Mutating a minibinder against a Sphingomonas DUF6916 protein

The target is a DUF6916 family protein from Sphingomonas, or possibly one domain of it. The binding site is a surface of strands and neighbouring loops that mixes hydrophobic and charged side chains.

Target sequence: MTEAMVAIERFAPCVGQAFSIGDAPDGPALKLVEASPLTAHGNAVRAPFVLLFQSAHVPMLQQASYRLANPTAGTLDIFLVPVGRDAAGTLYEAVFN

Starting binder, 81 residues: SKNEPDVAAVFRYMYRRGRISSDPEGLKEDLKEITRMAIDFAFEAGEEEVEIDEDKVAEELHLEYGVDKDLVKEAVREVLQ

In silico complex, binder last:
């Protein structure tokens, strides 16, 4: 039931917080830096949104699904796409349609 | 399913983050700069060759932001020539 409720509200309170990758407590971390709605089309089954994560981890993470965890958001698999980089590290986008 | 970056996603991200001109001439120049940046990032992400699916990029920017598709394609083509 809660898995069908993956919506922006699960992540909005986590902006500024770290998400861990995998099961290792010392593994790479991603900071959630943005949670934003996207334009819904007439046949959308869920209000679409985008998450933007940032990590200074090198090398850059490949485009793939990663098991991410945060005490507030819980644990879920998120498909991350590297989309940019700035002084604080690589930016990764996750789109939920 | 492939591990290589989706160039259209890179383009969309850079458009969303960029300061975008409201006039058509400035907009075209901004789109050309975004095209150059997306190519550079794709090489940094490990691509050996970068091709841009201009139809896909134009469609995605149009759907999300209302950008004129022909203007997007023109900007991409001018960078790639």
């Amino acid at each position: 039931m809660t898995e069908a409720m993956v919506a922006i509200e699960r992540f909005a309170p986590c902006v500024g917080q770290a998400f861990s990758i995998g099961d290792a407590p010392d593994g790479p971390a991603l900071k959630l830096v943005e949670a934003s709605p996207l334009t819904a089309h007439g046949n959308a089954v869920r209000a679409p949104f985008v998450l933007l994560f940032q990590s200074a981890h090198v090398p850059m993470l490949q485009q793939a699904s990663y098991r991410l965890a945060n005490p507030t958001a819980g644990t879920l698999d998120i498909f991350l796409v590297p989309v940019g980089r700035d002084a604080a590290g690589t930016l990764y986008e996750a789109v939920f349609n | 399913s492939k591990n290589e970056p989706d160039v259209a996603a890179v383009f969309r991200y850079m458009y969303r983050r960029g300061r975008i001109s409201s006039d058509p001439e400035g907009l075209k120049e901004d789109l050309k700069e975004i095209t150059r940046m997306a190519i550079d990032f794709a090489f940094e992400a490990g691509e050996e060759e970068v091709e841009i699916d201009e139809d896909k990029v134009a469609e995605e920017l149009h759907l999300e932001y209302g950008v004129d598709k022909d203007l997007v394609k023109e900007a991409v083509r001018e960078v790639l020539q």

All structures and binding outcomes here come from computation, and none has been measured.

At the start, the binder's first helix lays V10 and Y13 on the target's strands, while R12, R16 and R17 pair with the target's E34 and E93. The second helix contributes F41 and E44, and the third L63 and E64. The binder's N-terminal loop runs past target Q63. Each trial mutates the parent, meaning the best binder so far, and is compared with it.

Trial 1 makes Y13I, R16F and R17L, which I read as a loss for predicted binding. In the parent, Y13 rests on the target's L52, V83 and L91, both arginines pair with target E34, and R16 also reaches E93. The variant has no reliable pose, but trading positive charges for hydrophobic groups beside glutamates is a plausible cost.

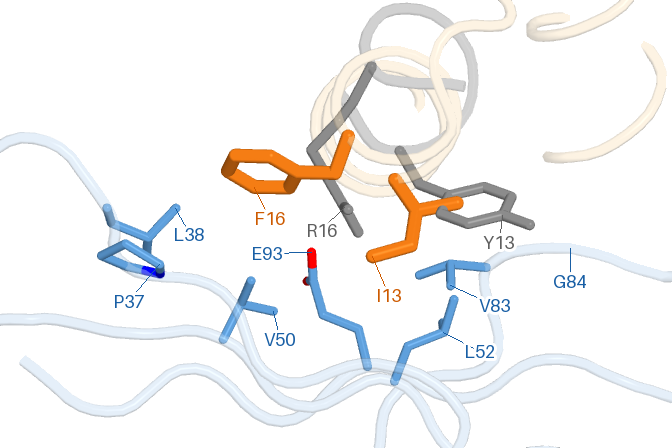
Y13I and R16F near target L52, V83 and E93, with old side chains gray, new ones orange and target residues blue. Each close-up shows one of several predicted models, with close polar atoms joined by dashes; the text follows the consensus of the predictions, so the two can differ.

Trial 2 makes R12K, Y13T and F41R, and is predicted to leave a much poorer binder than the parent. The parent's F41 sits against the target's M60, P82, V83 and G84, a largely nonpolar patch that probably suits arginine badly. Y13 loses its ring too, and R12's link to target E93 may change. With the pose uncertain, these effects cannot be separated.

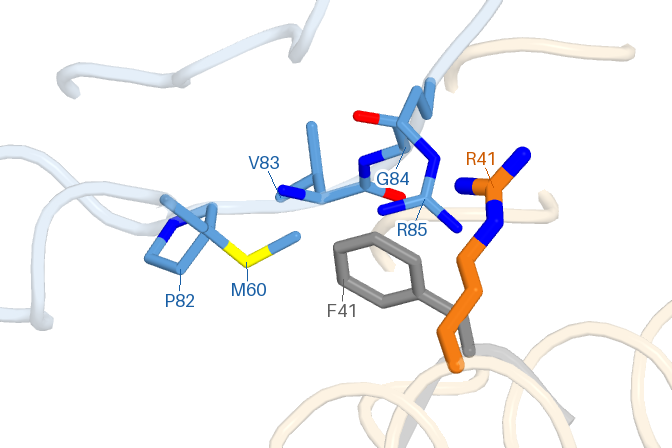
F41R laid onto the parent's pose, near target M60, P82 and V83.

With N3Y, E4Q and Y13I in trial 3, the binder is expected to underperform the parent. N3 only grazes the target, and E4 bonds to target Q63 through its backbone, which glutamine could also do. That makes Y13I my suspect, although no dependable pose emerges to support this.

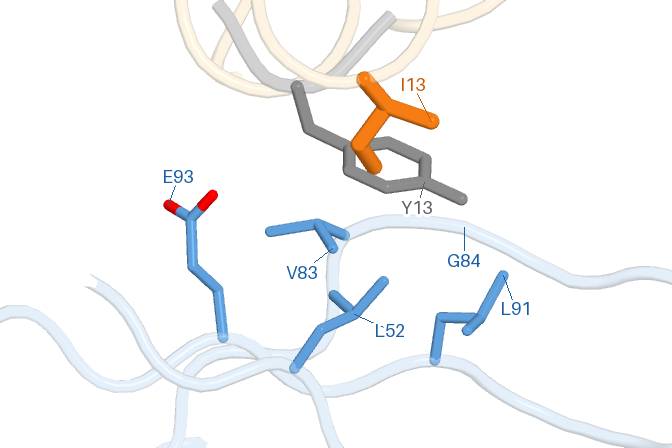
Y13I laid onto the parent's pose, near target L52, V83 and L91.

Trial 4 brings R12P, Y13L and E44T, and to my eye the prediction is a large loss. The mutations remove the partners of target E93 and R85 along with the tyrosine ring, and proline may distort the first helix. The binder again cannot be placed with confidence.

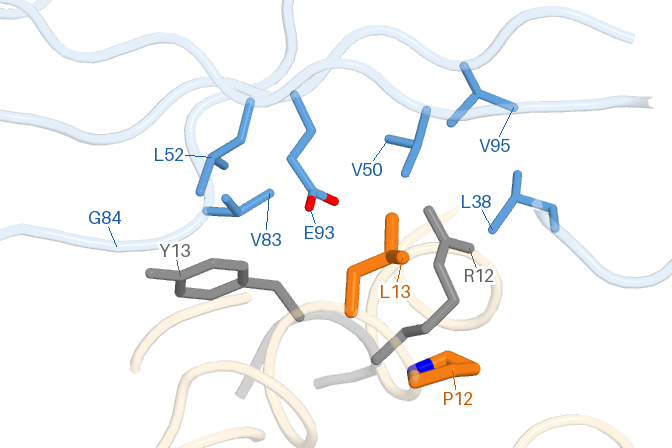
Y13L and R12P near target L52, V83 and E93.

In trial 5, N3L and Y65F are predicted to improve on the parent. Where N3 brushed the target's Q62, Q63 and A64, L3 settles against its F79, a natural partner for leucine. Position 65 has no steady target contact either way, and E64 loses its hydrogen bond to the backbone of target T39. The leucine is the visible explanation, but Y65F could act within the binder. Both are carried forward.

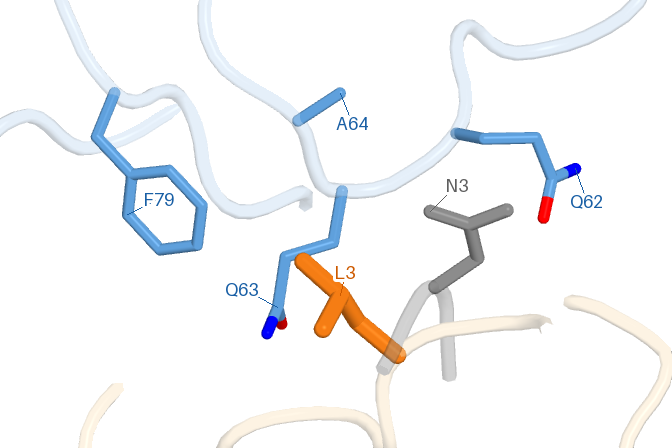
N3L near target Q62, Q63 and F79.

With R16K and A45Q in trial 6, the binder outperforms the parent in the model. R16 in this parent pairs with target E93, whereas K16 pairs with E34. Q45 keeps alanine's contact with target M60 and extends to P82, while E64 regains its bond to the T39 backbone. Either mutation could be responsible, and both enter the new parent.

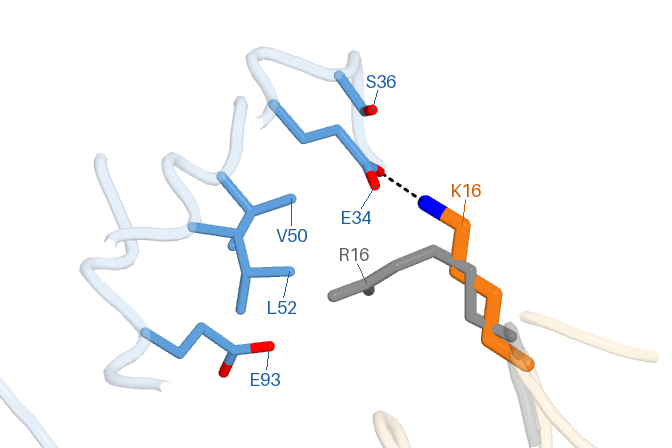
R16K near target E34, S36 and E93.

Trial 7 makes D6N, V10A and E44T, which I see as a non-event for predicted binding. N6 still hydrogen-bonds to target Q63, A10 loses most of valine's contact with V83, and T44 exchanges the R85 salt bridge for packing on M60. Losses and gains may cancel, or these contacts may be dispensable. The parent stays.

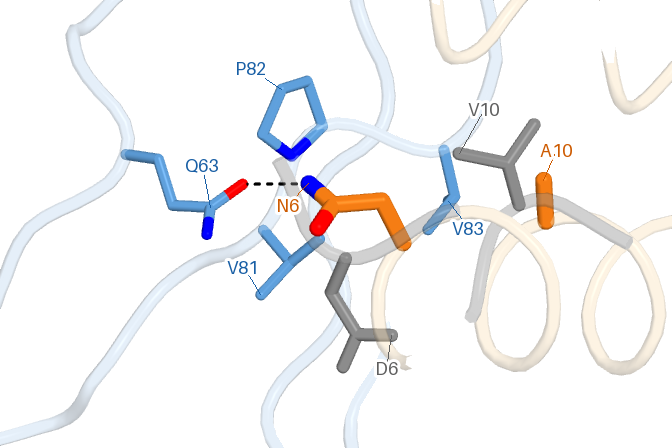
D6N and V10A near target Q63, V81 and V83.

Trial 8, F41Y with E64A, is predicted to give a far poorer binder. Tyrosine adds a hydroxyl where phenylalanine fits against the target's M60 and P82, and alanine cannot make E64's side-chain hydrogen bonds to target T39. Either could matter, and there is no trustworthy pose to decide between them.

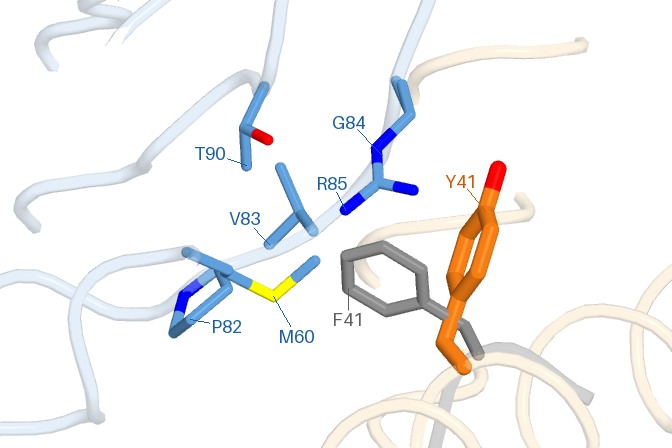
F41Y laid onto the parent's pose, near target M60, P82 and G84.

With F41H and E64R in trial 9, the binder is computed to fall far short of the parent. H41 hydrogen-bonds to the backbone of target P82 and still touches V83, but gives up M60 and G84. R64 bonds to the target's T39 backbone and N97, yet no longer packs on L38. The new hydrogen bonds apparently do not repay the lost packing.

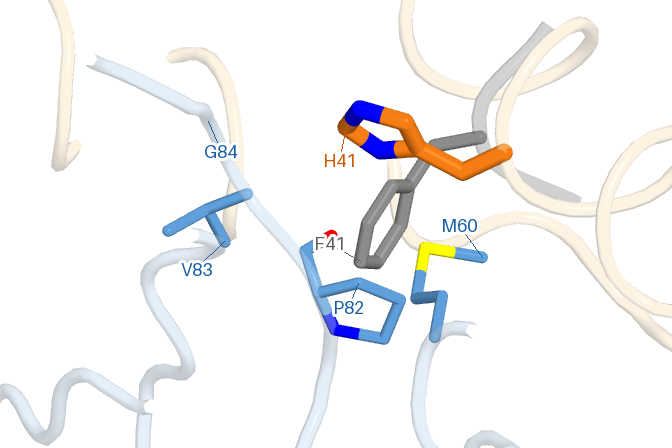
F41H near target M60, P82 and V83, with the old binder laid onto the new pose.

Trial 10 makes Y13R and L63M, which I take as a large predicted loss. R13 gains a salt bridge to target E34 and keeps L52 and V83, but leaves G84 and L91. M63 loses leucine's contacts with target T39 and H41, and the binder's N-terminal loop lets go of Q63. Arginine seems an incomplete substitute for a broad ring, though L63M may share the cost.

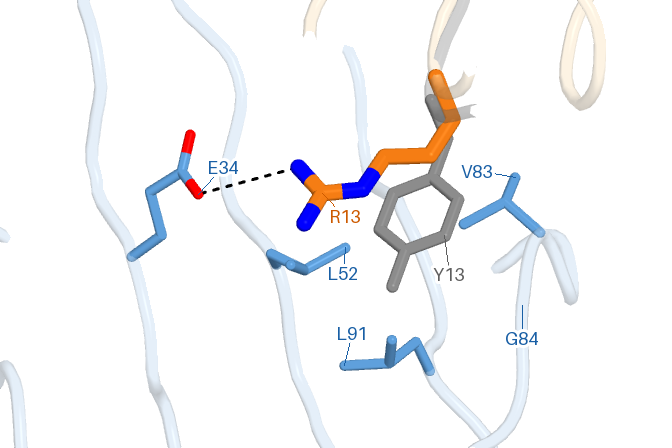
Y13R near target E34, L52, V83 and L91.

In trial 11, A9V and Y13L are predicted to leave the binder much poorer. V9 packs on target V83, which alanine only skimmed, and L13 retains L52, V83 and L91 while losing G84. The whole pose shifts, however, and the backbone bonds to target Q63 disappear. Shape appears to matter here as well as hydrophobicity.

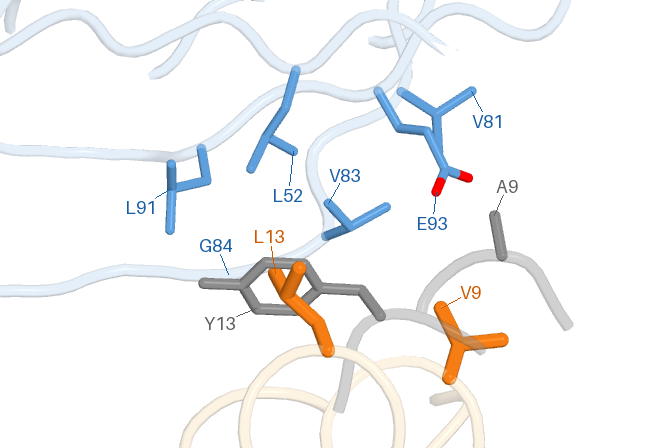
Y13L and A9V near target L52, V81, V83 and L91.

With M14N, Q45A and E47A in trial 12, the binder is predicted to outperform the parent by a wide margin. Position 14 stays at the fringe of target V83. The restored A45 packs on the target's M60 and Q62 in place of M60 and P82, and A47 just reaches Q62, where glutamate made no steady contact. Elsewhere, L3 moves from F79 to Q62 and A9 settles on V81. Small side chains may let the binder seat better, but these modest changes do not fully explain the gain. All three mutations are kept.

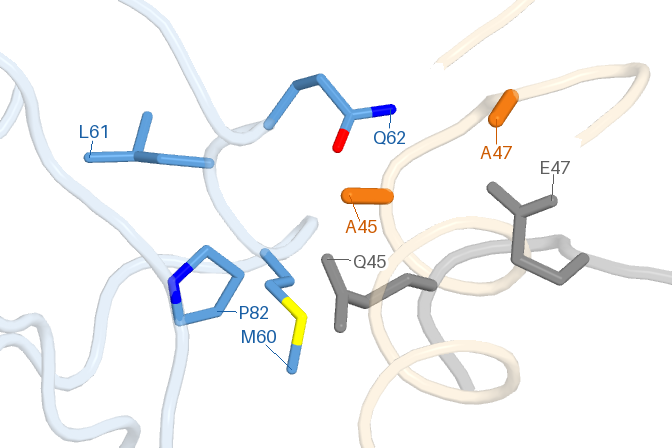
Q45A and E47A near target M60, Q62 and P82.

Trial 13 makes G46Q and E64D, and as I read it the predicted loss is large. Position 46 hardly meets target Q62 before or after, and D64 loses an already faint contact with L38 and H41. The binder's L3 and A42 both release Q62. Perhaps the loop needs glycine's backbone freedom, since the mutated residues' own contacts explain little.

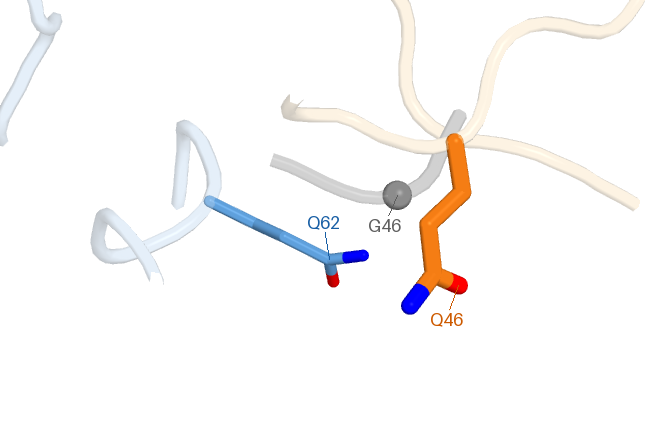
G46Q near target Q62.

In trial 14, P5R, D6S and A9S are predicted to leave binding about unchanged. R5 reaches target F79, and S9 keeps V81 while adding a hydrogen bond to E93. S6 loses aspartate's hold on Q63 and V81, though the backbone of binder K2 now bonds to Q63. The N-terminal loop seems able to trade contacts, and the parent is retained.

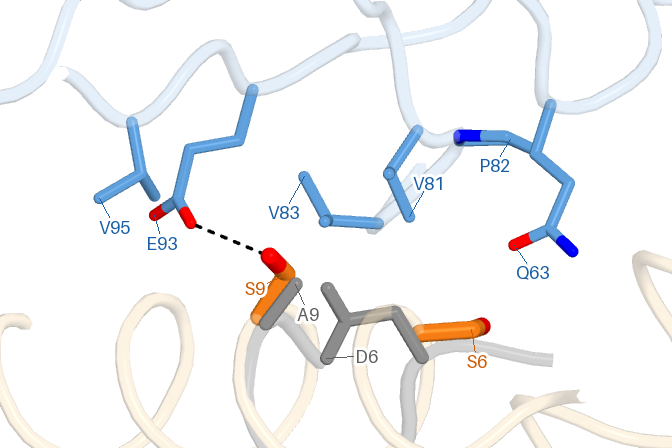
A9S and D6S near target Q63, V81 and E93.

With P5T and A9V in trial 15, the binder is expected to underperform the parent badly. Position 5 remains marginal to target Q63. V9 adds the target's E93 and V95 to alanine's contact with V81, but Y13 comes off G84 and L91, and R12 stops packing on E93. I infer that the branched valine props the helix away, which also fits trial 11 and the tolerance of serine.

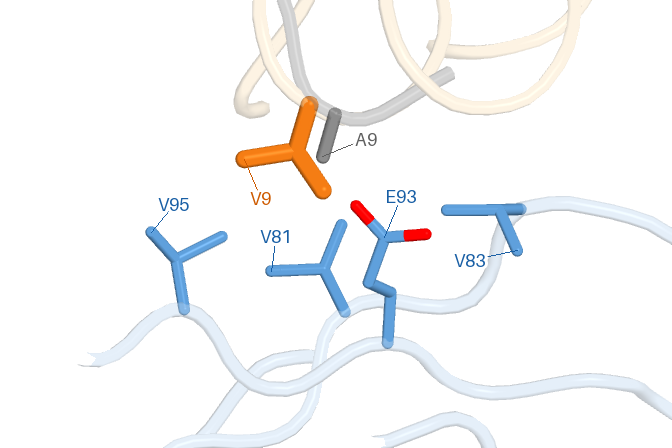
A9V near target V81, E93 and V95.

Trial 16 makes L3T and A42Y, in my reading a loss for predicted binding. Leucine packed on the target's Q62 and Q63, whereas threonine only brushes Q63. Y42 packs on Q63 but loses alanine's backbone bond to Q62. Both changes loosen contact with that glutamine, which may account for the result.

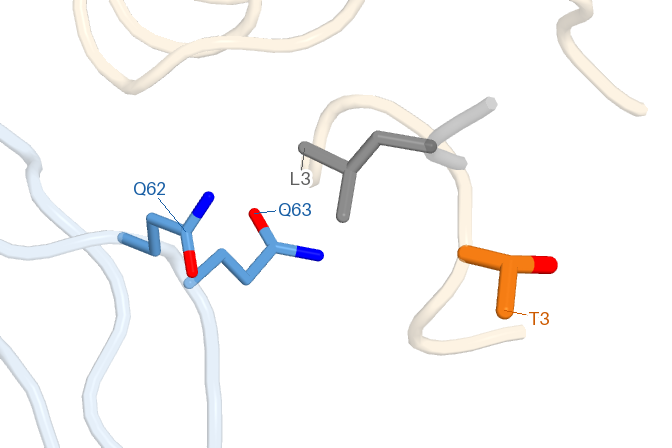
L3T near target Q62 and Q63.

In trial 17, D6W and F41I are predicted to make a poorer binder than the parent. W6 keeps the backbone bond to target Q63 and spreads over F79, V81 and V95. I41 holds M60, P82 and V83 but loses G84, as does Y13, and L3 and A42 leave Q62. The extra tryptophan surface seems not to offset these losses.

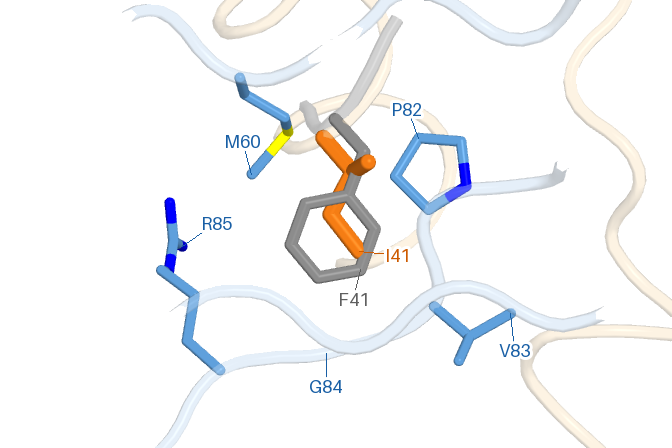
F41I near target M60, P82, V83 and G84.

The best design overall comes from trial 12 and differs from the start by N3L, M14N, R16K, E47A and Y65F. It is predicted to bind far better than the starting binder, with a confidently modelled interface.

Final sequence: SKLEPDVAAVFRYNYKRGRISSDPEGLKEDLKEITRMAIDFAFEAGAEEVEIDEDKVAEELHLEFGVDKDLVKEAVREVLQ

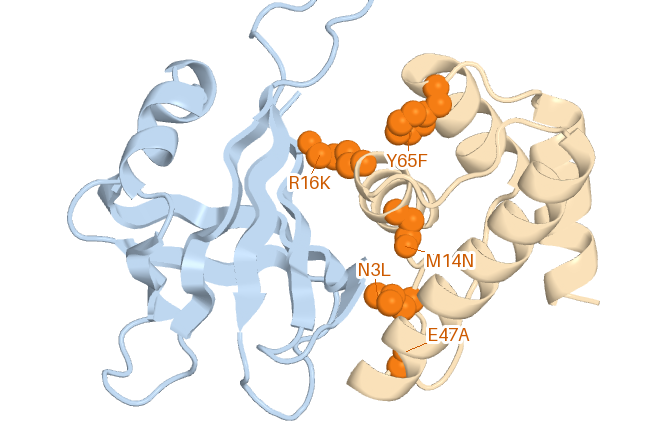
The final complex, with the target pale blue, the binder pale orange and side chains that differ from the start as orange spheres.

The predictions favor two aromatic anchors on the binder: Y13 over the target's L52, V83, G84 and L91, and F41 over its M60, P82, V83 and G84. Every variant replacing either fares worse, although none changes them alone. Beside these anchors, the favored design offers positive side chains, R12 for target E93, and K16 and R17 for target E34.

The predictions also favor a small residue at binder position 9, alanine or serine, and compact residues at 42 and 45 to 47, facing the target's M60 and Q62. Leucine suits position 3, while positions 6, 10 and 44 look more tolerant. E64 is worth keeping provisionally, since all variants replacing it lose ground even though its contacts are faint in the best design. On this evidence, avoid valine at 9, proline in the first helix, and extra bulk or hydrogen bonds gained at the expense of the aromatic packing.